Fitting a nanobody to a Methanospirillum toxin-antitoxin protein

The site posed a mixed chemical problem: a binder had to cover aromatic and aliphatic side chains while accommodating the charged groups and exposed backbone beside them. The target was the cytotoxic translational repressor of a toxin-antitoxin stability system from Methanospirillum, and the binder was a 121-residue nanobody. All structures and binding effects here were computed, and would need confirming by experiment.

Target sequence: MKVEVEIKACNFVKELPIKGRRIILKQLRRLEEPFLVSEIEKIGHDVYRLHIGRTYTVFFMIYPEGDLVRVTDILPIKTAHKRYNRFA

Starting nanobody: QVQLQESGGGLVQPGGSLRLSCAASGFTFSSDIMYWVRQAPEKGLEWVSTISYDGKYMYYADSVKGRFTVSRDNAKNTLYLQMNSLKPEDAAQYYCAKFGDGGGPGSRPYRGQGTQVTVSS

This is the structural model for those sequences.
């Protein structure tokens, strides 16, 4: 699948030290074949997340009709946990 | 709770066919992307096929393209894998799967117990 990164997530990555950027970019390439990535979790109807170690969480959507993964946000894990509640 | 149960495996001759089924319950089946993985002895899991939630978009590993067909019946909460022109290298335990739902650290994909496909050589 193609991987597109929205400007907000792109800007987050650009502000990281080069080591952090390289780690994230390597993990984003895995989303070209998302069904091989067992760490992916569904958190909404079309919304998924991938934890990068214990540091970051990548939020993305999978659009089969466009053969597309769209990365919508990248956050530190503490920020990401505060934003999402467990479903009841 | 999420439950997936695979069936339809068995022993088949090379060139033969099998149809695998996956009965799903405990979640809104029509809202999830579903996929098939397989595992042969002494090998890791291999992705086989994926189908979109509405059944309109299907993806296949290169090793099975043109021989396998994935489908789903959302009214029956059932996923299918039609396997034609079977080869000895297709012998494996087959699992249907869906992504985990993020219940906490260490969440993993849901999958069933699997169904065994054996191809006599």
């Amino acid at each position: 699948m193609k991987v597109e990164v929205e400007i907000k997530a792109c800007n987050f990555v650009k502000e990281l030290p080069i080591k952090g950027r390289r780690i994230i970019l390597k993990q984003l390439r895995r989303l070209e074949e998302p069904f091989l990535v067992s760490e992916i979790e569904k958190i909404g109807h079309d919304v998924y997340r991938l934890h990068i170690g214990r540091t970051y969480t990548v939020f993305f959507m999978i659009y089969p009709e466009g053969d597309l993964v769209r990365v919508t946000d990248i956050l530190p894990i503490k920020t990401a946990h505060k934003r999402y509640n467990r479903f009841a | 709770q999420v439950q997936l149960q695979e069936s339809g495996g068995g022993l088949v001759q090379p060139g033969g066919s099998l149809r695998l089924s996956c009965a799903a319950s405990g979640f809104t089946f029509s809202s999830d992307i579903m996929y098939w993985v397989r595992q042969a002895p002494e090998k890791g899991l291999e992705w086989v096929s994926t189908i979109s939630y509405d059944g309109k978009y299907m993806y296949y590993a290169d090793s099975v393209k043109g021989r396998f067909t994935v489908s789903r019946d959302n009214a029956k909460n059932t996923l299918y894998l039609q396997m034609n022109s079977l080869k000895p290298e297709d012998a494996a335990q087959y699992y249907c799967a869906k992504f985990g739902d993020g219940g906490g650290p260490g969440s993993r994909p849901y999958r069933g117990q699997g169904t065994q496909v054996t191809v006599s050589s």

Residues are numbered sequentially along each chain, without an antibody numbering scheme. The target's F35, I40, Y48 and I62 formed a largely hydrophobic patch, bordered by E41 and K42 on a strand and by P64 and E65 in a helix. Each round modified the best design so far, called the parent.

When Y57T/G104P was introduced in round 1, predicted binding held about steady, and the parent was kept. In CDR2, Y57 had rested against the target's P64 and E65, whereas the shorter threonine reached only E65. Position 104 in CDR3 just grazed the target's E41 as either residue.

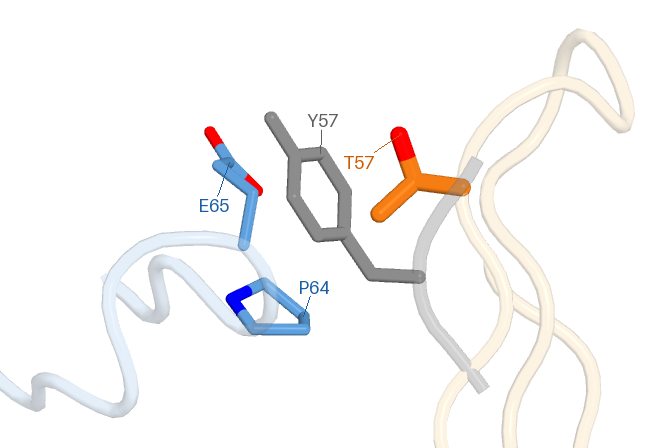
Y57T beside target P64 and E65, with the old side chain gray, the new one orange and target residues blue. The close-ups each come from a single predicted structure, whose polar contacts are dashed; some don't hold up in repeat predictions, and the text doesn't count them.

For F99Y/D101K in round 2, the computed verdict was an impaired binder. In CDR3, tyrosine kept the contacts of F99 with target P34, F35, I40, Y48 and I62, and added hydrogen bonds to the backbone of P34 and F35. Position 101 stayed peripheral, but now put a positive charge near the target's K42. Either that reversal or the cost of burying a hydroxyl may have outweighed the new bonds.

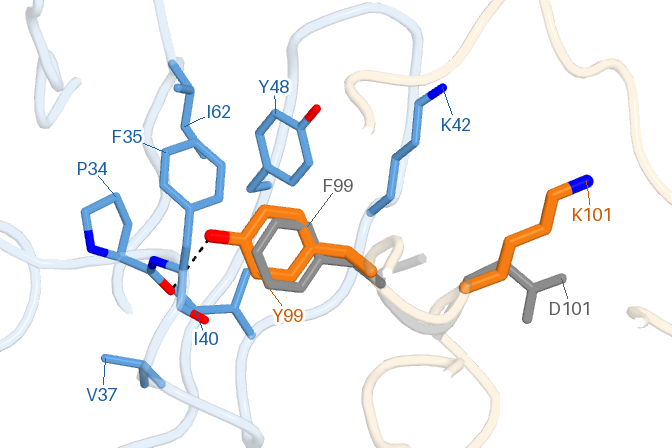
F99Y/D101K with target P34, F35, K42 and Y48.

What F99P/G103S did in round 3 was weaken predicted binding severely. F99 had covered the hydrophobic patch and G103 had brushed the target's R86, but the variant could not be placed reliably. Losing the aromatic ring and constraining the backbone with proline were plausible causes.

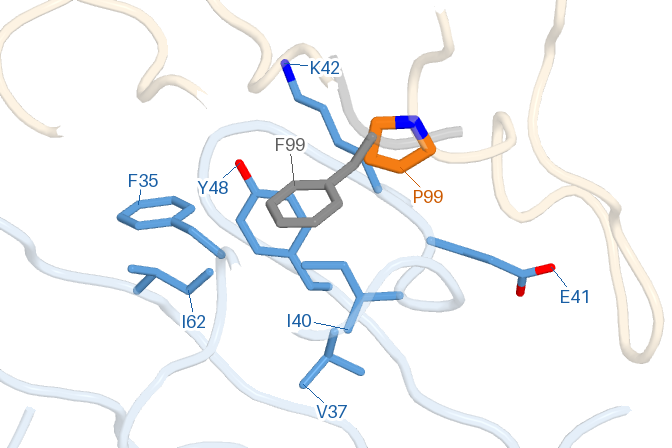
F99P among target F35, I40, Y48 and I62.

When it came to F99V/S107K in round 4, modelled binding got worse. Valine lost the target's P34 and I62 and touched E41 and K42 instead, while lysine gave up the serine's hydrogen bond to E41. The binder's R108 gained a salt bridge to target E41, and its G102 a backbone hydrogen bond to target K42, apparently without making up the loss.

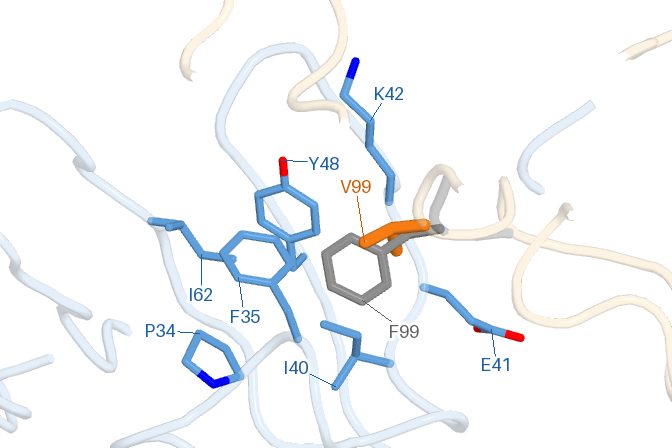
F99V with target P34, F35, E41, K42 and I62.

The predicted effect of D32I/F99M in round 5 was strongly negative. Isoleucine could not form the salt bridge that D32 in CDR1 had made to the target's K42, and methionine replaced a flat ring with a flexible chain. No dependable pose emerged, and either change could have been responsible.

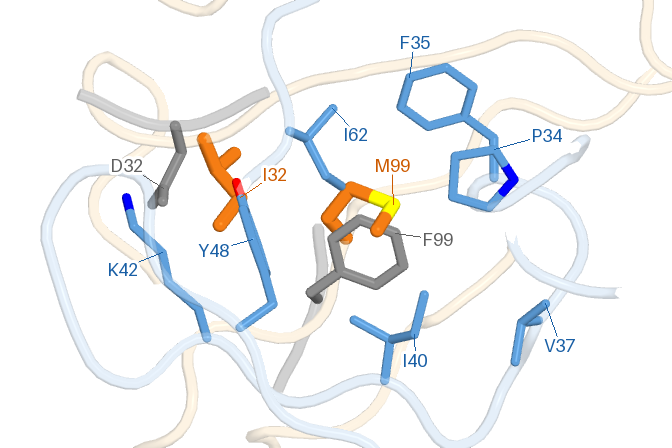
D32I/F99M near target F35, I40, K42 and Y48.

With I33F introduced alone in round 6, the model showed looser binding. I33 in CDR1 had touched the target's F35 and I62, and phenylalanine extended that reach to Y48 and P64. The binder's G102 also gained a backbone hydrogen bond to target K42, so the contacts did not explain the decline.

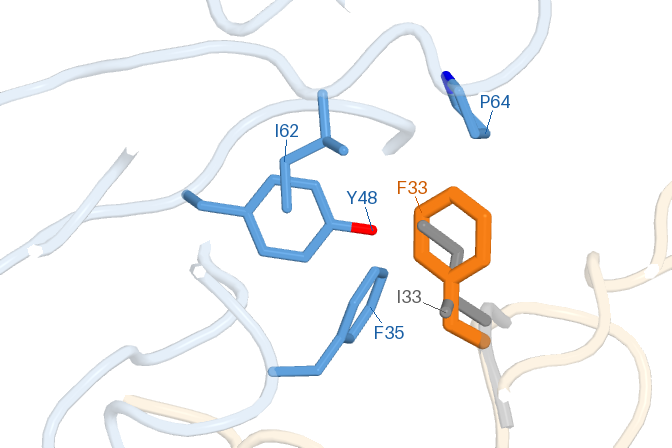
I33F against target F35, Y48, I62 and P64.

The verdict on S52V/F99L in round 7 was a badly impaired binder, by prediction. S52 in CDR2 had sat against the target's P64, and F99 on the patch, but their replacements could not be located with confidence. Leucine is hydrophobic but lacks a broad aromatic face, which may have mattered.

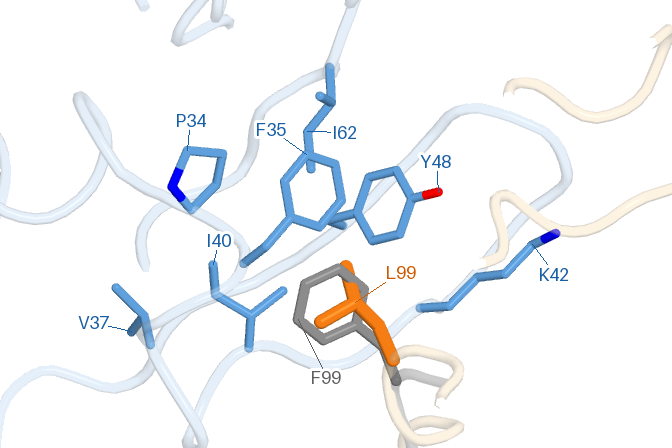
F99L with target P34, F35, I40 and Y48.

In round 8, F99L/G103A greatly weakened computed binding, again leaving the pose uncertain. G103 had made only glancing contact with the target's R86. Two similar results with different partners cast suspicion on the leucine, although it was never tested alone.

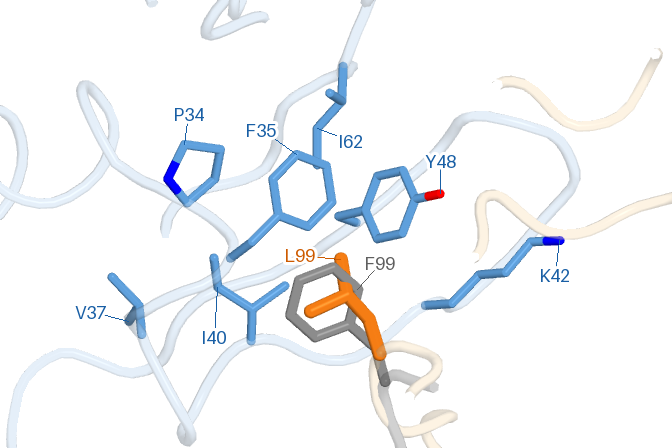
F99L amid target F35, V37, I40 and I62.

As for S52Y/F99E in round 9, predicted binding got much worse, and no convincing complex was found. Tyrosine added bulk where serine had met the target's P64, and glutamate brought a charge to where phenylalanine had met hydrophobic side chains. Both crowding and the cost of stripping water from a carboxylate could have contributed.

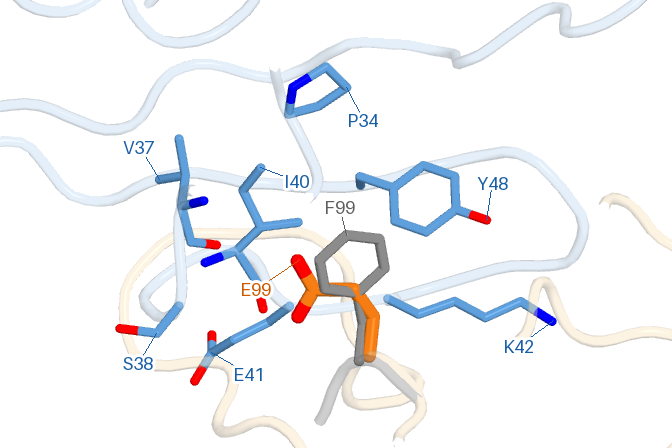
F99E, overlaid on the parent's pose, near target P34, I40 and Y48.

The effect of S31D/I33F on modelled binding in round 10 was positive, and this variant became the parent. F33 again reached the target's F35, Y48, I62 and P64, and the binder's Y59 gained contact with F35. Comparison with round 6 showed that S31D made the difference when F33 was present. Yet aspartate simply kept the serine's backbone hydrogen bond to target K42, so its own contacts did not reveal why.

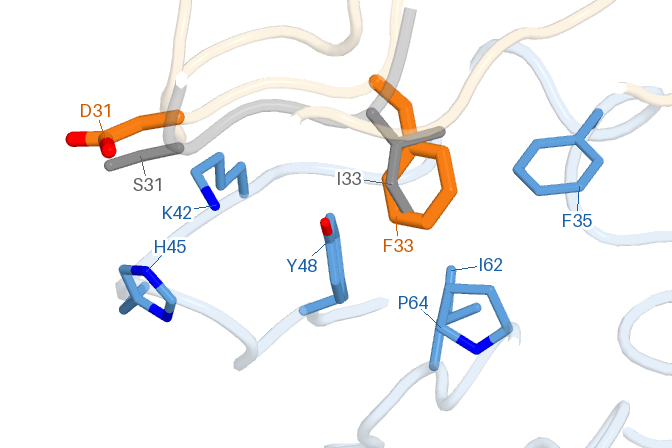
S31D/I33F with target F35, K42, Y48, I62 and P64.

Introducing Y35M/G100P in round 11 gave tighter predicted binding, and both substitutions were carried forward. The binder's Y35 had made no consistent contact, whereas methionine reached the target's F35. Proline kept the backbone hydrogen bond to target K42 and leaned on E41, and the binder's G102 also bonded to the K42 backbone. In exchange, the binder's S107 let go of E41 and its D32 lost packing against K42. The new contacts may have outweighed those losses, but neither substitution could be credited separately.

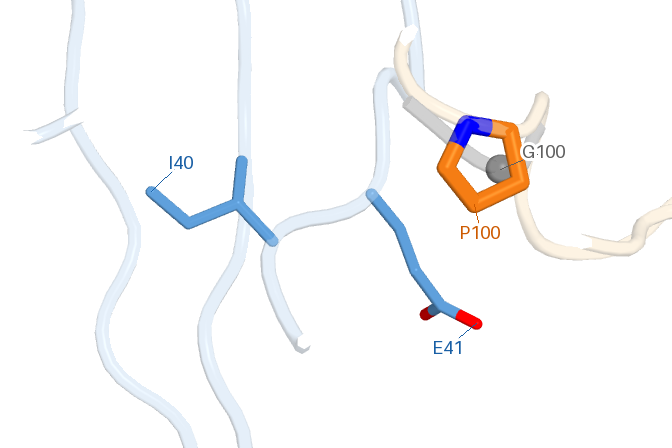
G100P beside target I40 and E41.

For F33L/F99Q in round 12, the computed verdict was a severely impaired binder, with no trustworthy pose. Both parental rings had touched the target's F35 and Y48. A smaller aliphatic side chain and a polar amide probably covered that surface poorly.

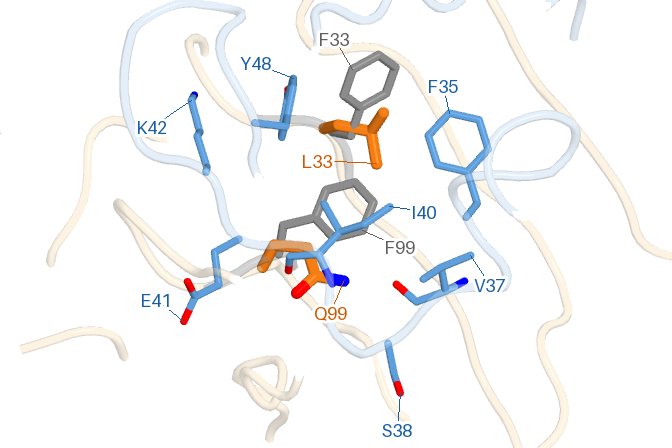
F33L/F99Q, overlaid on the parent's pose, near target F35, I40 and Y48.

What D31Y/P100Y did in round 13 was leave predicted binding about as it was, so the parent stayed. Both positions kept their backbone hydrogen bonds to the target's K42. Y31 added contact with target H45, and Y100 lay against E41 as proline had. Bonding through the main chain may explain the tolerance, and neither the charge at 31 nor the proline at 100 appeared indispensable.

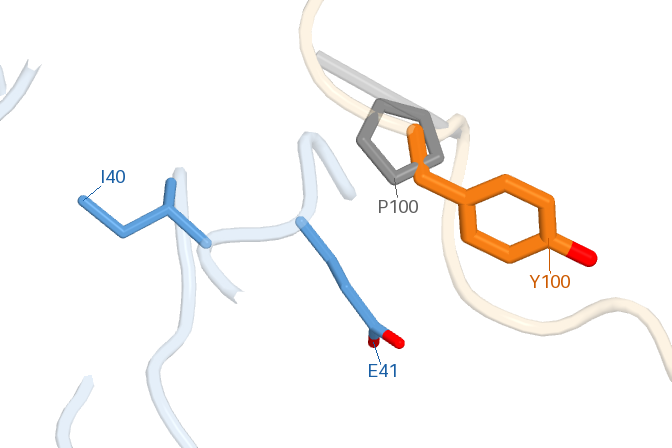
P100Y beside target I40 and E41.

When it came to Y53M/F99V in round 14, modelled binding got far worse. Position 53 in CDR2 only skimmed the target before and after. Valine kept the target's I40 and Y48 and picked up E41 and K42, but lost F35. As in round 4, it seemed too small to span the patch.

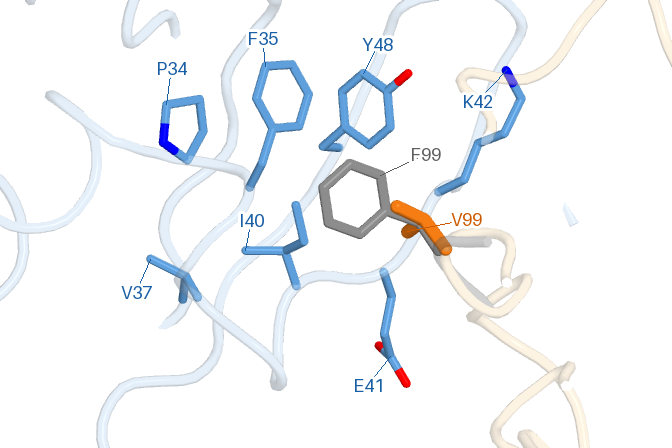
F99V with target F35, I40, E41, K42 and Y48.

The predicted effect of F99W in round 15 was positive, making this the new parent. Phenylalanine had by then been touching the target's F35, I40 and Y48. Tryptophan kept those, reached P34 and I62, and formed a hydrogen bond to the V37 backbone. The indole probably suited the site by combining a wider nonpolar face with an NH donor. Elsewhere, the binder's D32 regained its packing on target K42 and its S107 the hydrogen bond to E41, while its M35 and S52 lost contact with target F35 and P64, respectively.

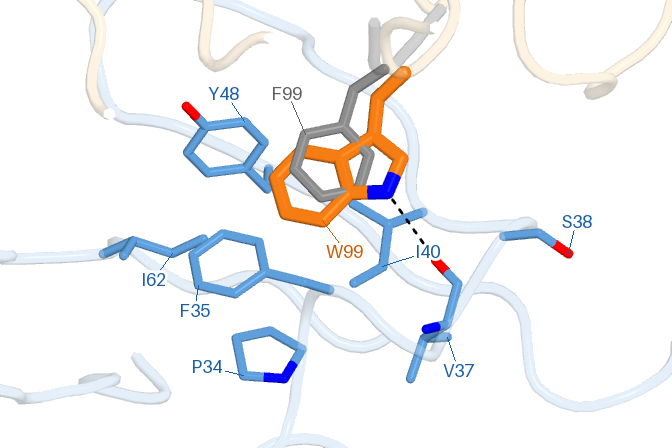
F99W among target P34, F35, V37, I40, Y48 and I62.

Introducing Y57M/W99I in round 16 gave much looser computed binding and no reliable placement. It removed both the ring that lay on the target's P64 and E65 and the indole on the patch. Since position 57 had tolerated threonine in round 1, losing tryptophan was the likelier cause.

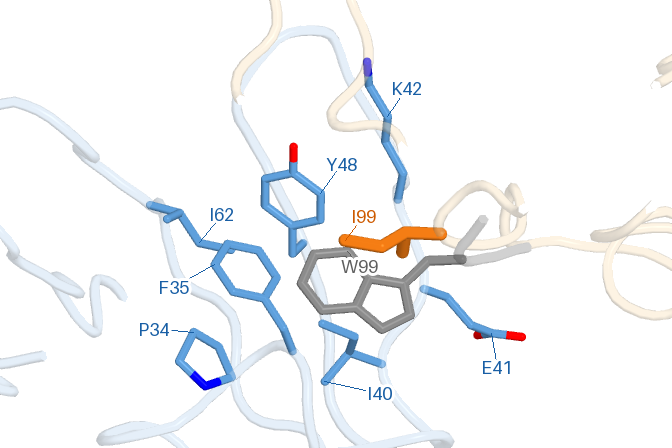
W99I with target P34, F35, I40, Y48 and I62.

For D32N/T50D in round 17, the predicted verdict was a greatly impaired binder, whose pose remained unresolved. Asparagine removed the charge that had paired with the target's K42, and aspartate put a charge where T50 in CDR2 had touched the target's F35. Either could have been costly.

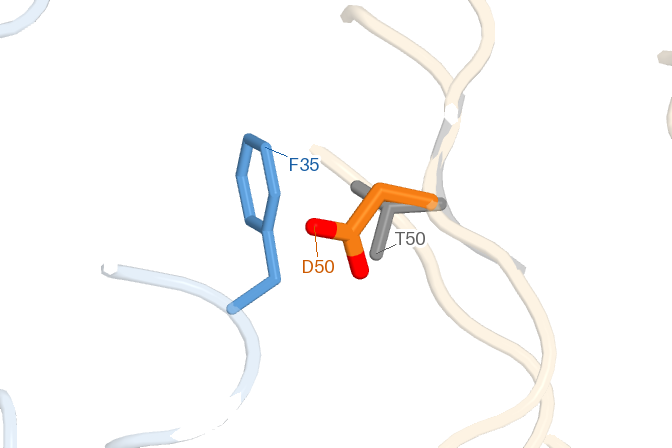
T50D, overlaid on the parent's pose, beside target F35.

The best design was that of round 15, carrying S31D/I33F/Y35M/F99W/G100P. It was predicted to bind far better than the starting nanobody, with a confidently modelled interface.

Final sequence: QVQLQESGGGLVQPGGSLRLSCAASGFTFSDDFMMWVRQAPEKGLEWVSTISYDGKYMYYADSVKGRFTVSRDNAKNTLYLQMNSLKPEDAAQYYCAKWPDGGGPGSRPYRGQGTQVTVSS

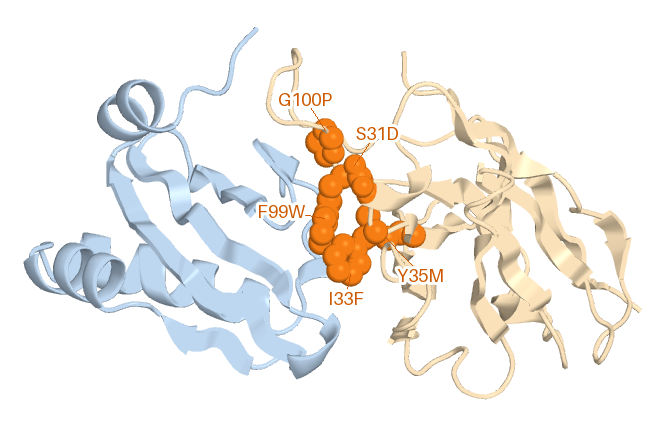
The final complex, with the target pale blue, the binder pale orange and side chains that differ from the start as orange spheres.

The predictions favored a large aromatic residue at binder position 99, best of all tryptophan, covering the target's F35, I40, Y48 and I62 and bonding to the V37 backbone. The binder's F33, W47, T50 and Y59 also gathered around target F35, although I33F was favorable together with S31D and unfavorable alone. Along the polar edge, the favored design paired its D32 with target K42, bonded to that lysine through the backbone at positions 31, 100 and 102, and offered S107 to target E41. Side chains at binder positions 31, 57, 100 and 104 appeared more negotiable. The changes to avoid, with the caution that each came paired with another, were a nonaromatic residue at 99, loss of the acid at 32, and a charge facing the hydrophobic patch.